# Binder substitutions against an integron gene cassette protein

The target was an integron gene cassette protein from an uncultured bacterium.

Target sequence: MARAKLLIVPVLVLATACGYFKSGTWEDDPKNFRRAWGVPPPEGMNVIHSWYRRSAHFTREEVYYFELVGDPALAEAFAEVNNMAAADPATLEGHGFCFDRPEWFAPEHPDRYHVWVGPRRSSLVLREEESDRIFVYACQL

Starting binder: MNENYSRALRNVLFVITLAAKRAKSREEFMEAVKKLMAERGDRLTPEEKAEVKKVVEEYSLKN

Computed backbone of the complex, before any changes:
Amino acid sequence: MARAKLLIVPVLVLATACGYFKSGTWEDDPKNFRRAWGVPPPEGMNVIHSWYRRSAHFTREEVYYFELVGDPALAEAFAEVNNMAAADPATLEGHGFCFDRPEWFAPEHPDRYHVWVGPRRSSLVLREEESDRIFVYACQL
Amino acid sequence: MNENYSRALRNVLFVITLAAKRAKSREEFMEAVKKLMAERGDRLTPEEKAEVKKVVEEYSLKN
């Protein structure tokens, strides 16, 4: 009896955790930043739009799109860690995306952005030159 | 950066790099690293944790 009751509590906790890691697509979900990077957005960083897709936790498929405002350092940090290279703003038009690009992932004036592209076009970052607006895309299949 | 880094390691290093660029002090940076590793550290192999430690030490030396 006591062992069975003790097992019920851990099973419920595990079931909740497993549900958190299930495959899915989440659009504008406040949890998407944490899904992608394991922490909430830093103070002053605002997630304007997000799109996150993950397959079952035993696979490596992960795709995300973010529109962020608040700190351009995020673009530089992401580009640095992912060994991204500077690219022409026109690259956005020809970049091929793993899944349908959200309509909001469309900078109004692309020529005002610094652009980085990851190896094998696995990621794309755009940072507006005179603001703190950032677009981030990554695809790992 | 090593192109063979796992996704988990790259994401942790991204957050550490961001924290290094944002932190106002070494103490603030180290607190951010501590919180991150509590949340995501279990996803890393011992070798990957050693790489994280090396990167954190490099940022700490730069102030």

All structures and binding effects described here were computed, and none is an experimental finding.

## Step 1

With Asn11 to Tyr, the binder was predicted to hold the target more loosely, and the starting design remained the running best. On the binder's first helix, Asn11 had hydrogen-bonded to the backbone of target Ala36 and rested against Trp37. Tyrosine gave up both and met target Val39 as the binder shifted. The ring was probably too large for a site suited to a short polar side chain.

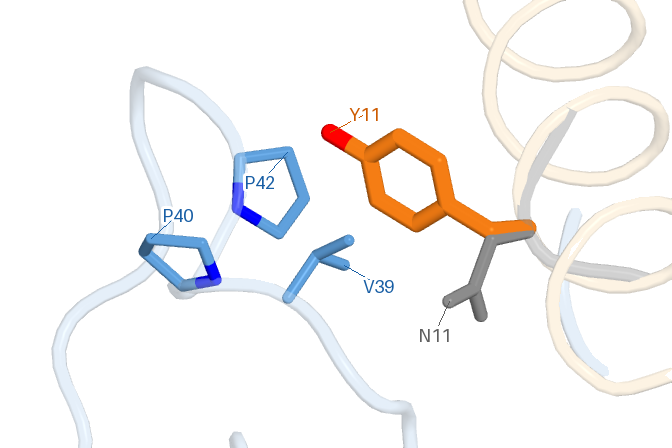
Asn11 to Tyr near target Val39, Pro40 and Pro42, with the old binder laid onto the new pose, the old side chain gray, the new one orange and target residues blue. In every panel, a dashed line is a polar contact in that particular model; the discussion ignores those that don't recur across predictions.

## Step 2

Glu39 to Trp underperformed the running best in the predictions and was dropped. From the second helix, the glutamate had formed a salt bridge with target Arg34, whereas tryptophan only grazed target Val39. A charge pair had apparently been traded for a ring with little to lie against.

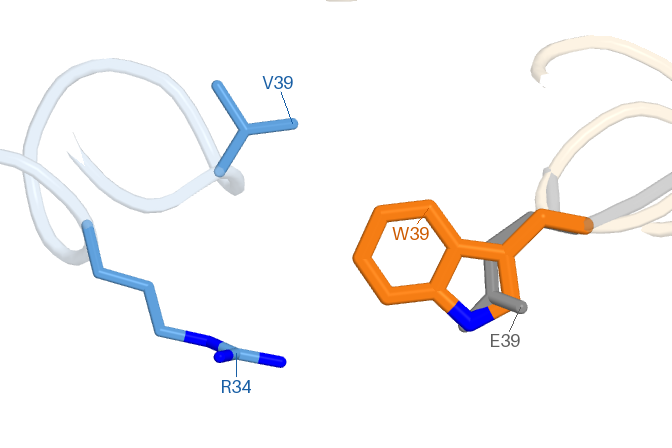
Glu39 to Trp near target Arg34 and Val39, with the old binder laid onto the new pose.

## Step 3

Binding was modelled for Arg7 to Thr, Leu18 to Val and Lys21 to Asp, which together hurt it badly and were discarded. Along the first helix, Arg7 had paired with target Glu62, Leu18 had covered target Ala73, Leu74 and Ala77, and Lys21 had lain against target Glu76. The variant could not be placed reliably. Shorter side chains and an acid beside Glu76 were plausible liabilities, but this step did not separate them.

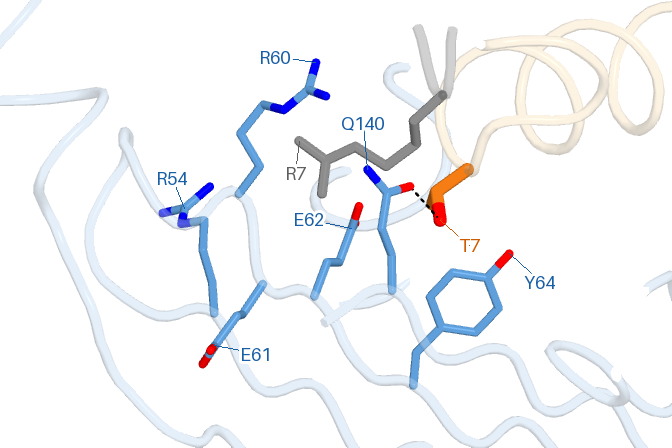
Arg7 to Thr, with target Arg54, Arg60, Glu61, Glu62, Tyr64 and Gln140.

## Step 4

Arg10 to His, Asn11 to Met and Tyr59 to Ser marked a large predicted regression and were not kept. Arg10 had hydrogen-bonded to target Gln140 and Asn11 to target Ala36, while Tyr59, on the third helix, had brushed target Glu80. No dependable binding position emerged. Methionine could not supply the amide's hydrogen bond, though its share of the loss was unknown.

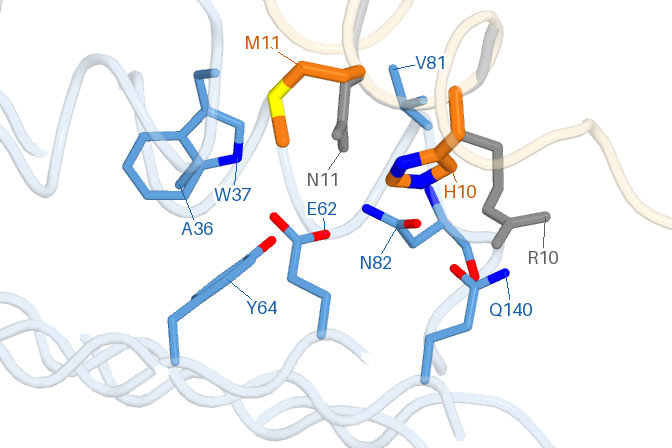
Asn11 to Met and Arg10 to His near target Ala36, Trp37, Asn82 and Gln140, with the variant laid onto the earlier design's pose.

## Step 5

When the binder took on Leu18 to Val alone, the result was a large loss of predicted binding, and leucine stayed. Of target Ala73, Leu74 and Ala77, valine reached only Leu74. This hydrophobic patch appeared to need a longer side chain, and the substitution could have been enough to account for step 3.

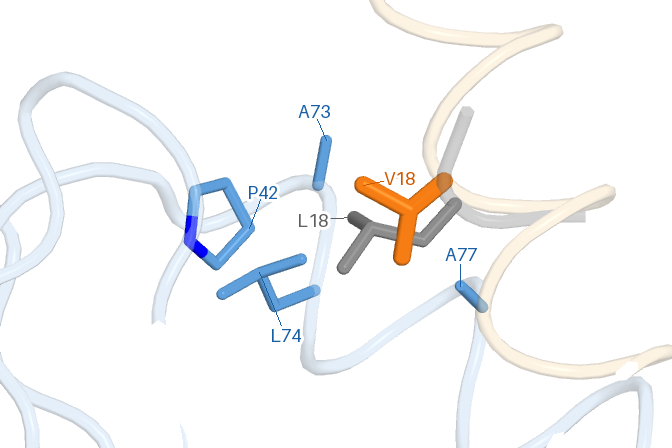
Leu18 to Val, with target Pro42, Ala73, Leu74 and Ala77.

## Step 6

With Thr17 to Val, the binder was predicted to grip more tightly, and this design became the running best. Both side chains sat against target Ala77 and Val81. Valine has nearly the shape of threonine, with a methyl in place of the hydroxyl, so the gain probably came from a better match to these nonpolar neighbors.

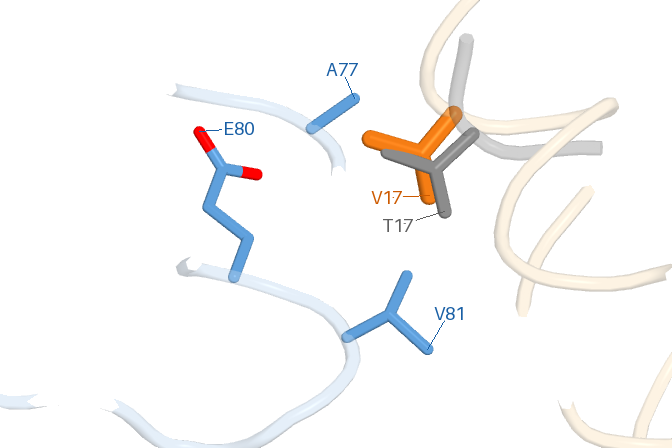
Thr17 to Val, with target Ala77, Glu80 and Val81.

## Step 7

Arg10 to Phe, Leu13 to Pro and Phe14 to Tyr fell far short of the running best in the model and were rejected. Arg10 had been hydrogen-bonded to target Asn82, Leu13 had skimmed target Val81, and Phe14 had nestled among target Trp37, Leu74, Ala77 and Phe78. The variant's placement was uncertain. Proline could have disrupted the first helix, and tyrosine brought a hydroxyl to a hydrophobic pocket, but neither effect was isolated.

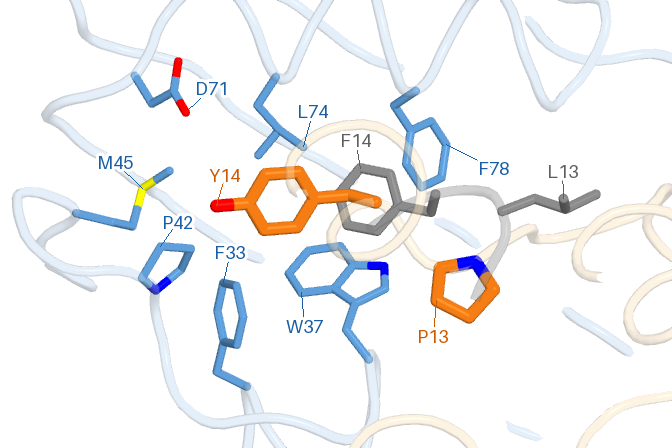
Phe14 to Tyr and Leu13 to Pro near target Phe33, Trp37, Leu74 and Phe78.

## Step 8

Binding was computed for Arg7 to Ile, which helped it and was carried forward. Arginine had formed a salt bridge with target Glu62 but also lay near the like charge of target Arg54. Isoleucine fitted against Glu62 and target Gln140, and its backbone hydrogen-bonded to Gln140. Binder Asn11 also gained hydrogen bonds to target Glu62 and Tyr64. Relief of repulsion and better bonding nearby seemed to outweigh the lost salt bridge.

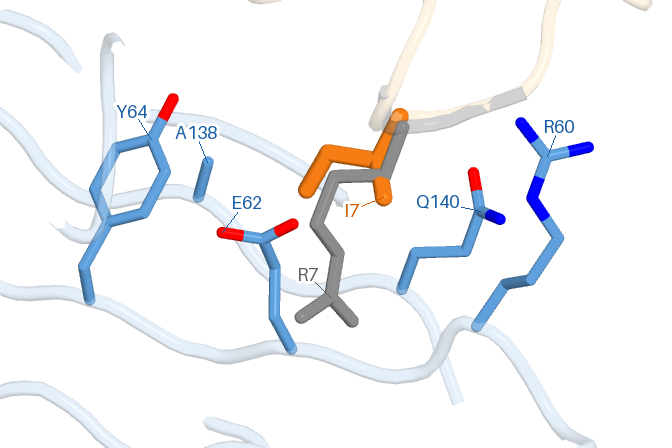
Arg7 to Ile near target Arg60, Glu62, Tyr64 and Gln140, with the old binder laid onto the new pose.

## Step 9

Ile7 to Arg, Val15 to Phe and Arg22 to Met amounted to a predicted regression and were set aside. Arg7 recovered its salt bridge with target Glu62, while binder Asn11 lost its bonds to Glu62 and Tyr64, reversing step 8. Phe15 extended beyond target Trp37 and Val39 to Phe33 and Pro42. Met22 touched target Asp71 but lacked arginine's salt bridge to it and hydrogen bond to the target's Glu43 backbone. The reversal at position 7 likely contributed, although the other substitutions might have too.

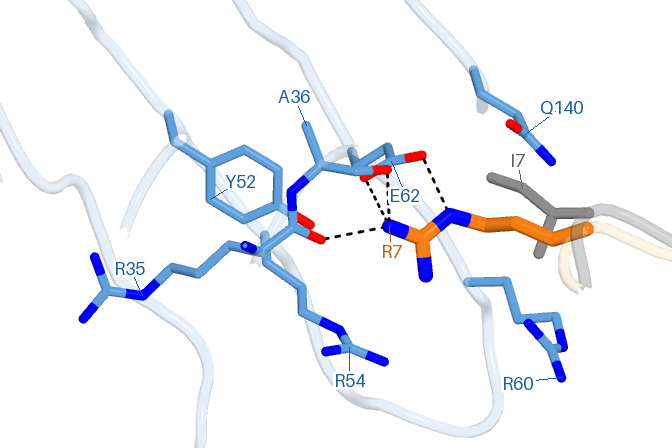
Ile7 to Arg near target Arg35, Ala36, Arg54 and Glu62, with the old binder laid onto the new pose.

## Step 10

When the binder took on Met1 to Tyr, Leu18 to Phe and Arg22 to Met, predicted binding improved, giving a new running best. At the amino terminus, Tyr1 kept methionine's contacts with target Val81 and Asn83 and added a hydrogen bond to target Glu80. Phe18 retained target Ala73 and Leu74 and reached Pro42. Met22 again gave up the salt bridge with target Asp71. The larger ring at position 18 fitted the lesson of step 5, but the credit belonged to the set.

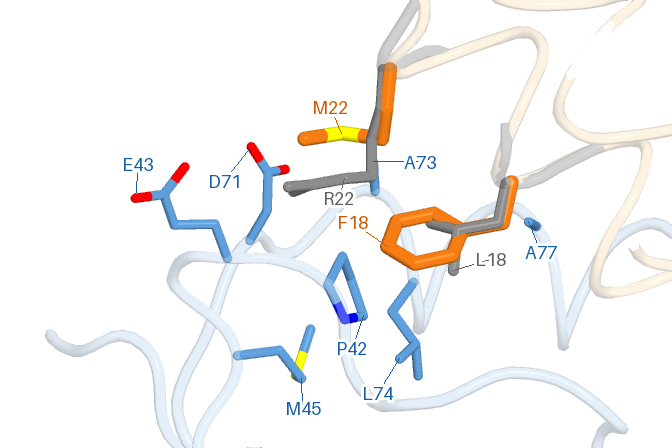
Leu18 to Phe and Arg22 to Met near target Pro42, Asp71, Ala73 and Leu74.

## Step 11

With Ala8 to Glu, Arg40 to Met and Tyr59 to Lys, the binder was expected to bind much like the running best, which stood. Where alanine had made no lasting contact, Glu8 paired with target Arg60 and hydrogen-bonded to Tyr20 and Gln140, but approached the like charge of target Glu62. Met40 lay against target Trp37 and Gly38, without arginine's hydrogen bonds to the backbone from Arg34 to Ala36. Lys59 replaced a hydrogen bond to target Glu80 with a salt bridge. Gains and losses may have cancelled.

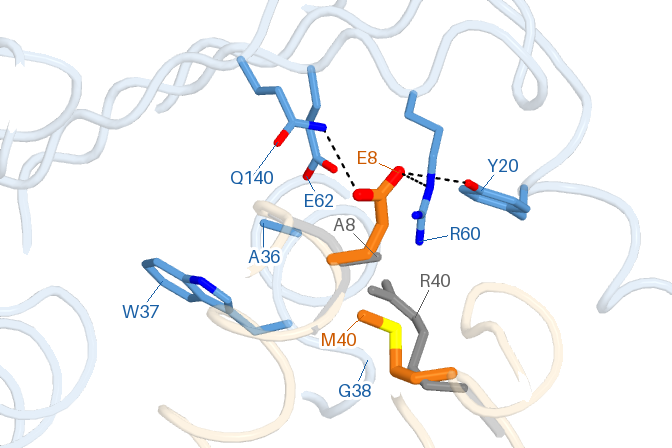
Arg40 to Met and Ala8 to Glu near target Tyr20, Trp37, Gly38, Arg60 and Glu62.

## Step 12

Ile7 to Val, Asn11 to Gln and Arg40 to Pro greatly underperformed the running best in the predictions and were discarded. The binder shifted, with Val7 leaving target Gln140 for Arg54, Thr59 and Arg60. Gln11 bonded to the backbone of target Arg35 in place of Ala36, Glu62 and Tyr64, and Pro40 lost its hold on the target. This polar network probably depended on side-chain length, though proline could also have disturbed the second helix.

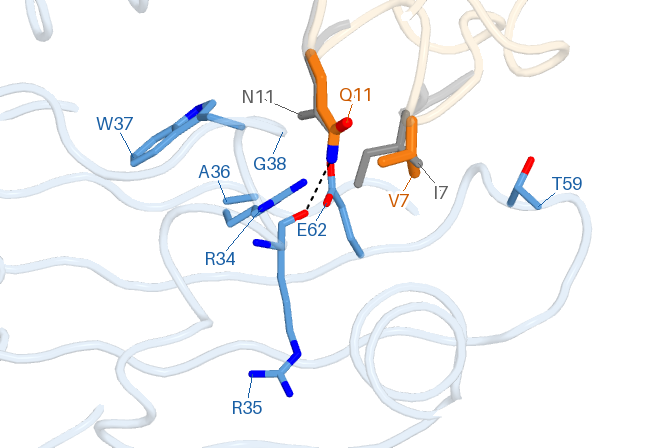
Ile7 to Val and Asn11 to Gln near target Arg35, Ala36, Thr59 and Glu62, with the old binder laid onto the new pose.

## Step 13

Binding was modelled for Val15 to Ile, Leu36 to Glu and Leu44 to His, which hurt it severely and were not retained. Ile15 kept target Val39 but lost Trp37, and Glu36 scarcely met the Val39 that leucine had covered. Position 44, in a binder loop, made no steady contact either way. A charge beside Val39 may have been unfavorable, and replacing the leucines might also have weakened the binder's own fold.

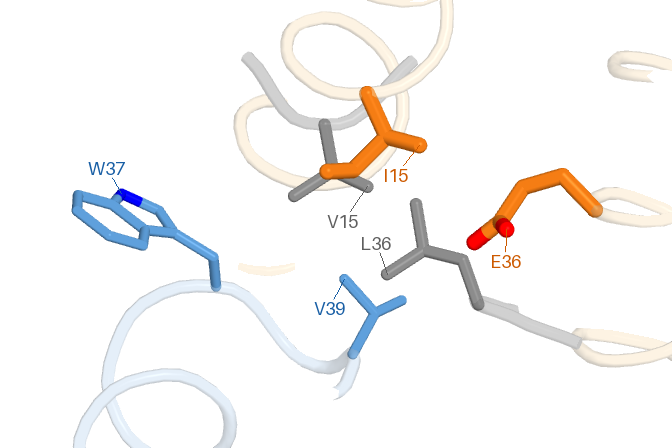
Val15 to Ile and Leu36 to Glu, with target Trp37 and Val39.

## Step 14

Arg10 to Glu, Phe14 to Met and Lys21 to Arg were a steep predicted regression and were dropped. In a shifted pose, Glu10 lay against target Asn82 and hydrogen-bonded to Ser123. Met14 retained only target Phe78 from the phenylalanine's pocket, and Arg21 paired with target Asp71 instead of Glu80. The poorly filled pocket was a likely cause, though not a proven one.

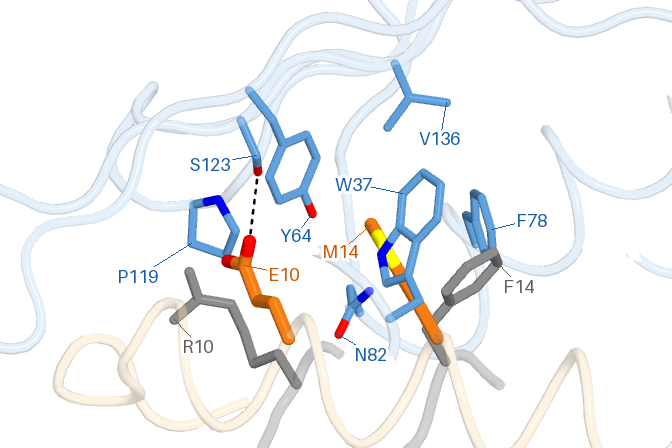
Phe14 to Met and Arg10 to Glu near target Trp37, Phe78, Asn82 and Ser123.

## Step 15

When the binder took on Glu48 to Ala, predicted binding was essentially unchanged, as was the running best. Neither side chain at this third-helix position engaged the target steadily, which presumably explained the indifference.

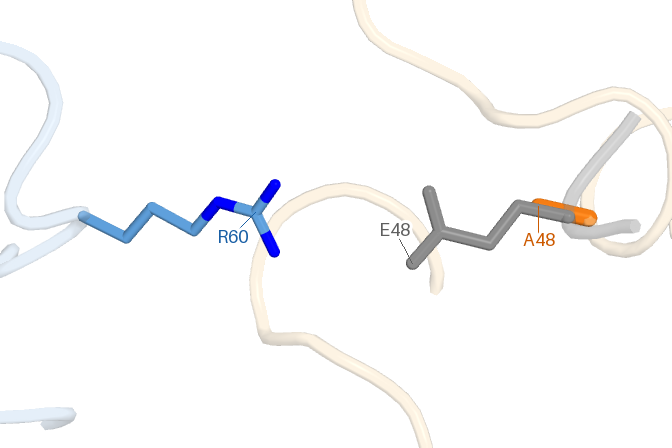
Glu48 to Ala, with target Arg60.

## Step 16

With Ala8 to Glu alone, the binder was predicted to bind about as well as the running best, and alanine stayed. The glutamate reached target Arg60, this time without a salt bridge, and again sat near target Glu62. This surface of mixed charge seemed to offer an acid no net advantage.

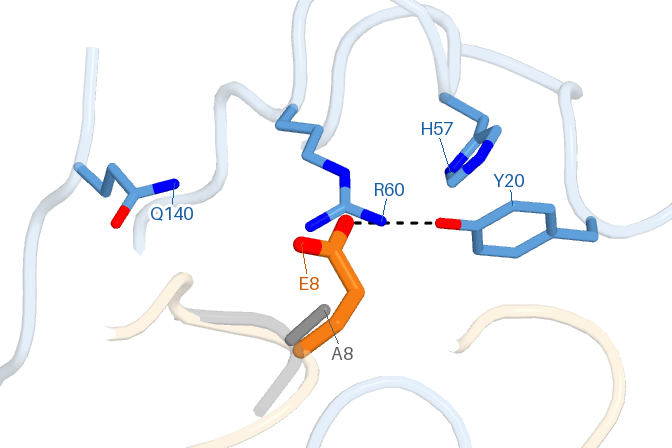
Ala8 to Glu, with target Tyr20, His57, Arg60 and Gln140.

## Step 17

Phe14 to Tyr, Arg40 to Gln and Arg43 to Ser trailed the running best by a wide predicted margin and were rejected. As the binder shifted, Tyr14 kept target Trp37 and Phe78 but left Leu74 and Ala77, hydrogen-bonding to Asn82. Gln40 lost arginine's bonds to the target backbone, and Ser43 lost a glancing contact with target Arg35. The hydroxyl may have drawn the ring out of position, although the lost arginines could also have mattered.

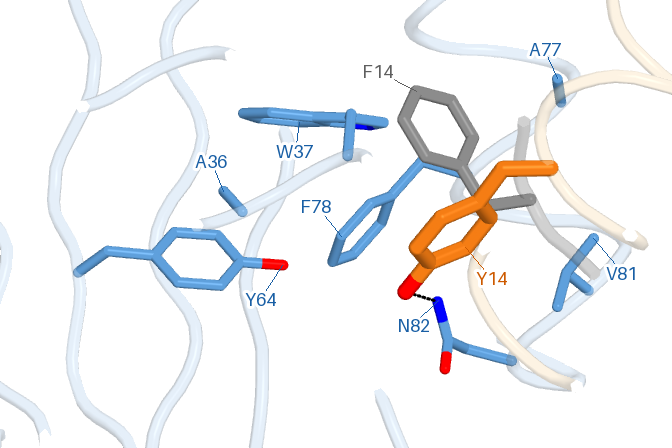
Phe14 to Tyr near target Trp37, Ala77, Phe78, Val81 and Asn82.

## Step 18

Binding was computed for Val15 to Phe alone, which hurt it, so valine was retained. The ring added target Phe33, Pro42 and Leu74 to valine's partners, Trp37 and Val39. However, binder Ile7 lost its contact with target Glu62 and its backbone bond to Gln140. Extra bulk apparently bought local contact at the expense of fit farther along the helix.

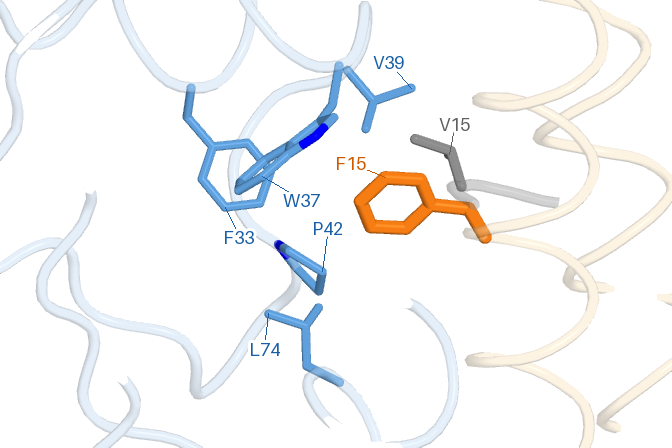
Val15 to Phe, with target Phe33, Trp37, Val39, Pro42 and Leu74.

## Step 19

When the binder took on Tyr5 to Leu, Phe14 to Asn and Arg43 to Val, predicted binding fell sharply, and the set was discarded. The binder adopted a different pose. Leu5 lost tyrosine's light touch on target Gln140, Val43 met target Arg60 instead of Arg35, and Asn14 touched only target Val81. A small polar residue probably could not anchor the helix in the hydrophobic pocket, though it was not tested alone.

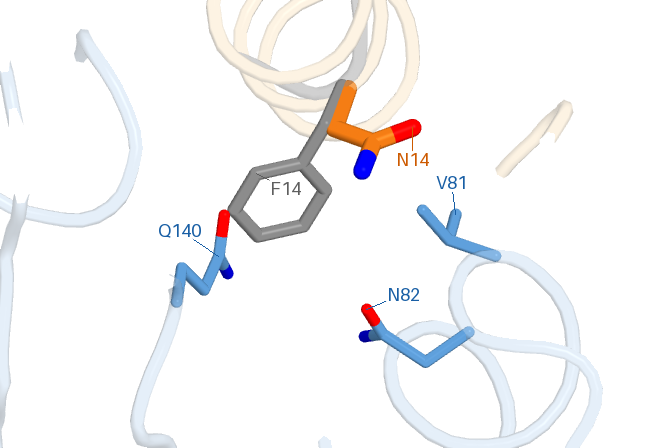
Phe14 to Asn near target Val81, Asn82 and Gln140, with the old binder laid onto the new pose.

## The overall best and what the target favored

The design from step 10 was the best overall, with a confidently modelled interface and far better predicted binding than the start. It carried Met1 to Tyr, Arg7 to Ile, Thr17 to Val, Leu18 to Phe and Arg22 to Met.

Final binder: YNENYSIALRNVLFVIVFAAKMAKSREEFMEAVKKLMAERGDRLTPEEKAEVKKVVEEYSLKN

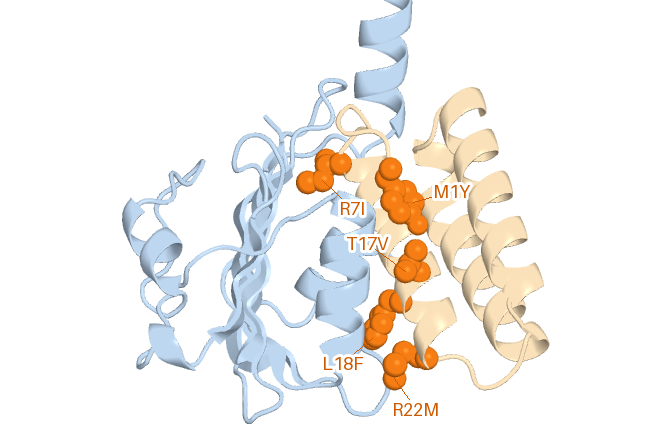
The final complex, with the target pale blue, the binder pale orange and the side chains that differ from the start as orange spheres.

The predictions favored a hydrophobic face on the binder's first helix, with each side chain sized to its site. Phe14 filled the pocket of target Trp37, Leu74, Ala77 and Phe78, and every set that replaced it fared far worse. Position 18 suited leucine or phenylalanine over target Ala73 and Leu74, while compact valines suited positions 15 and 17.

Around that face, the predictions favored uncharged Ile7 near target Glu62 and Gln140, a short amide at position 11 to bond with target Ala36, Glu62 and Tyr64, and an acid at position 39 opposite target Arg34. Binder Tyr1, Lys21, Leu36 and Arg40 added support, though none was tested singly, and positions 8 and 48 tolerated the substitutions tried.

The clearest things to avoid, by these predictions, were shortening position 18 to valine, placing large rings at 11, 15 or 39, and keeping threonine at 17 or arginine at 7.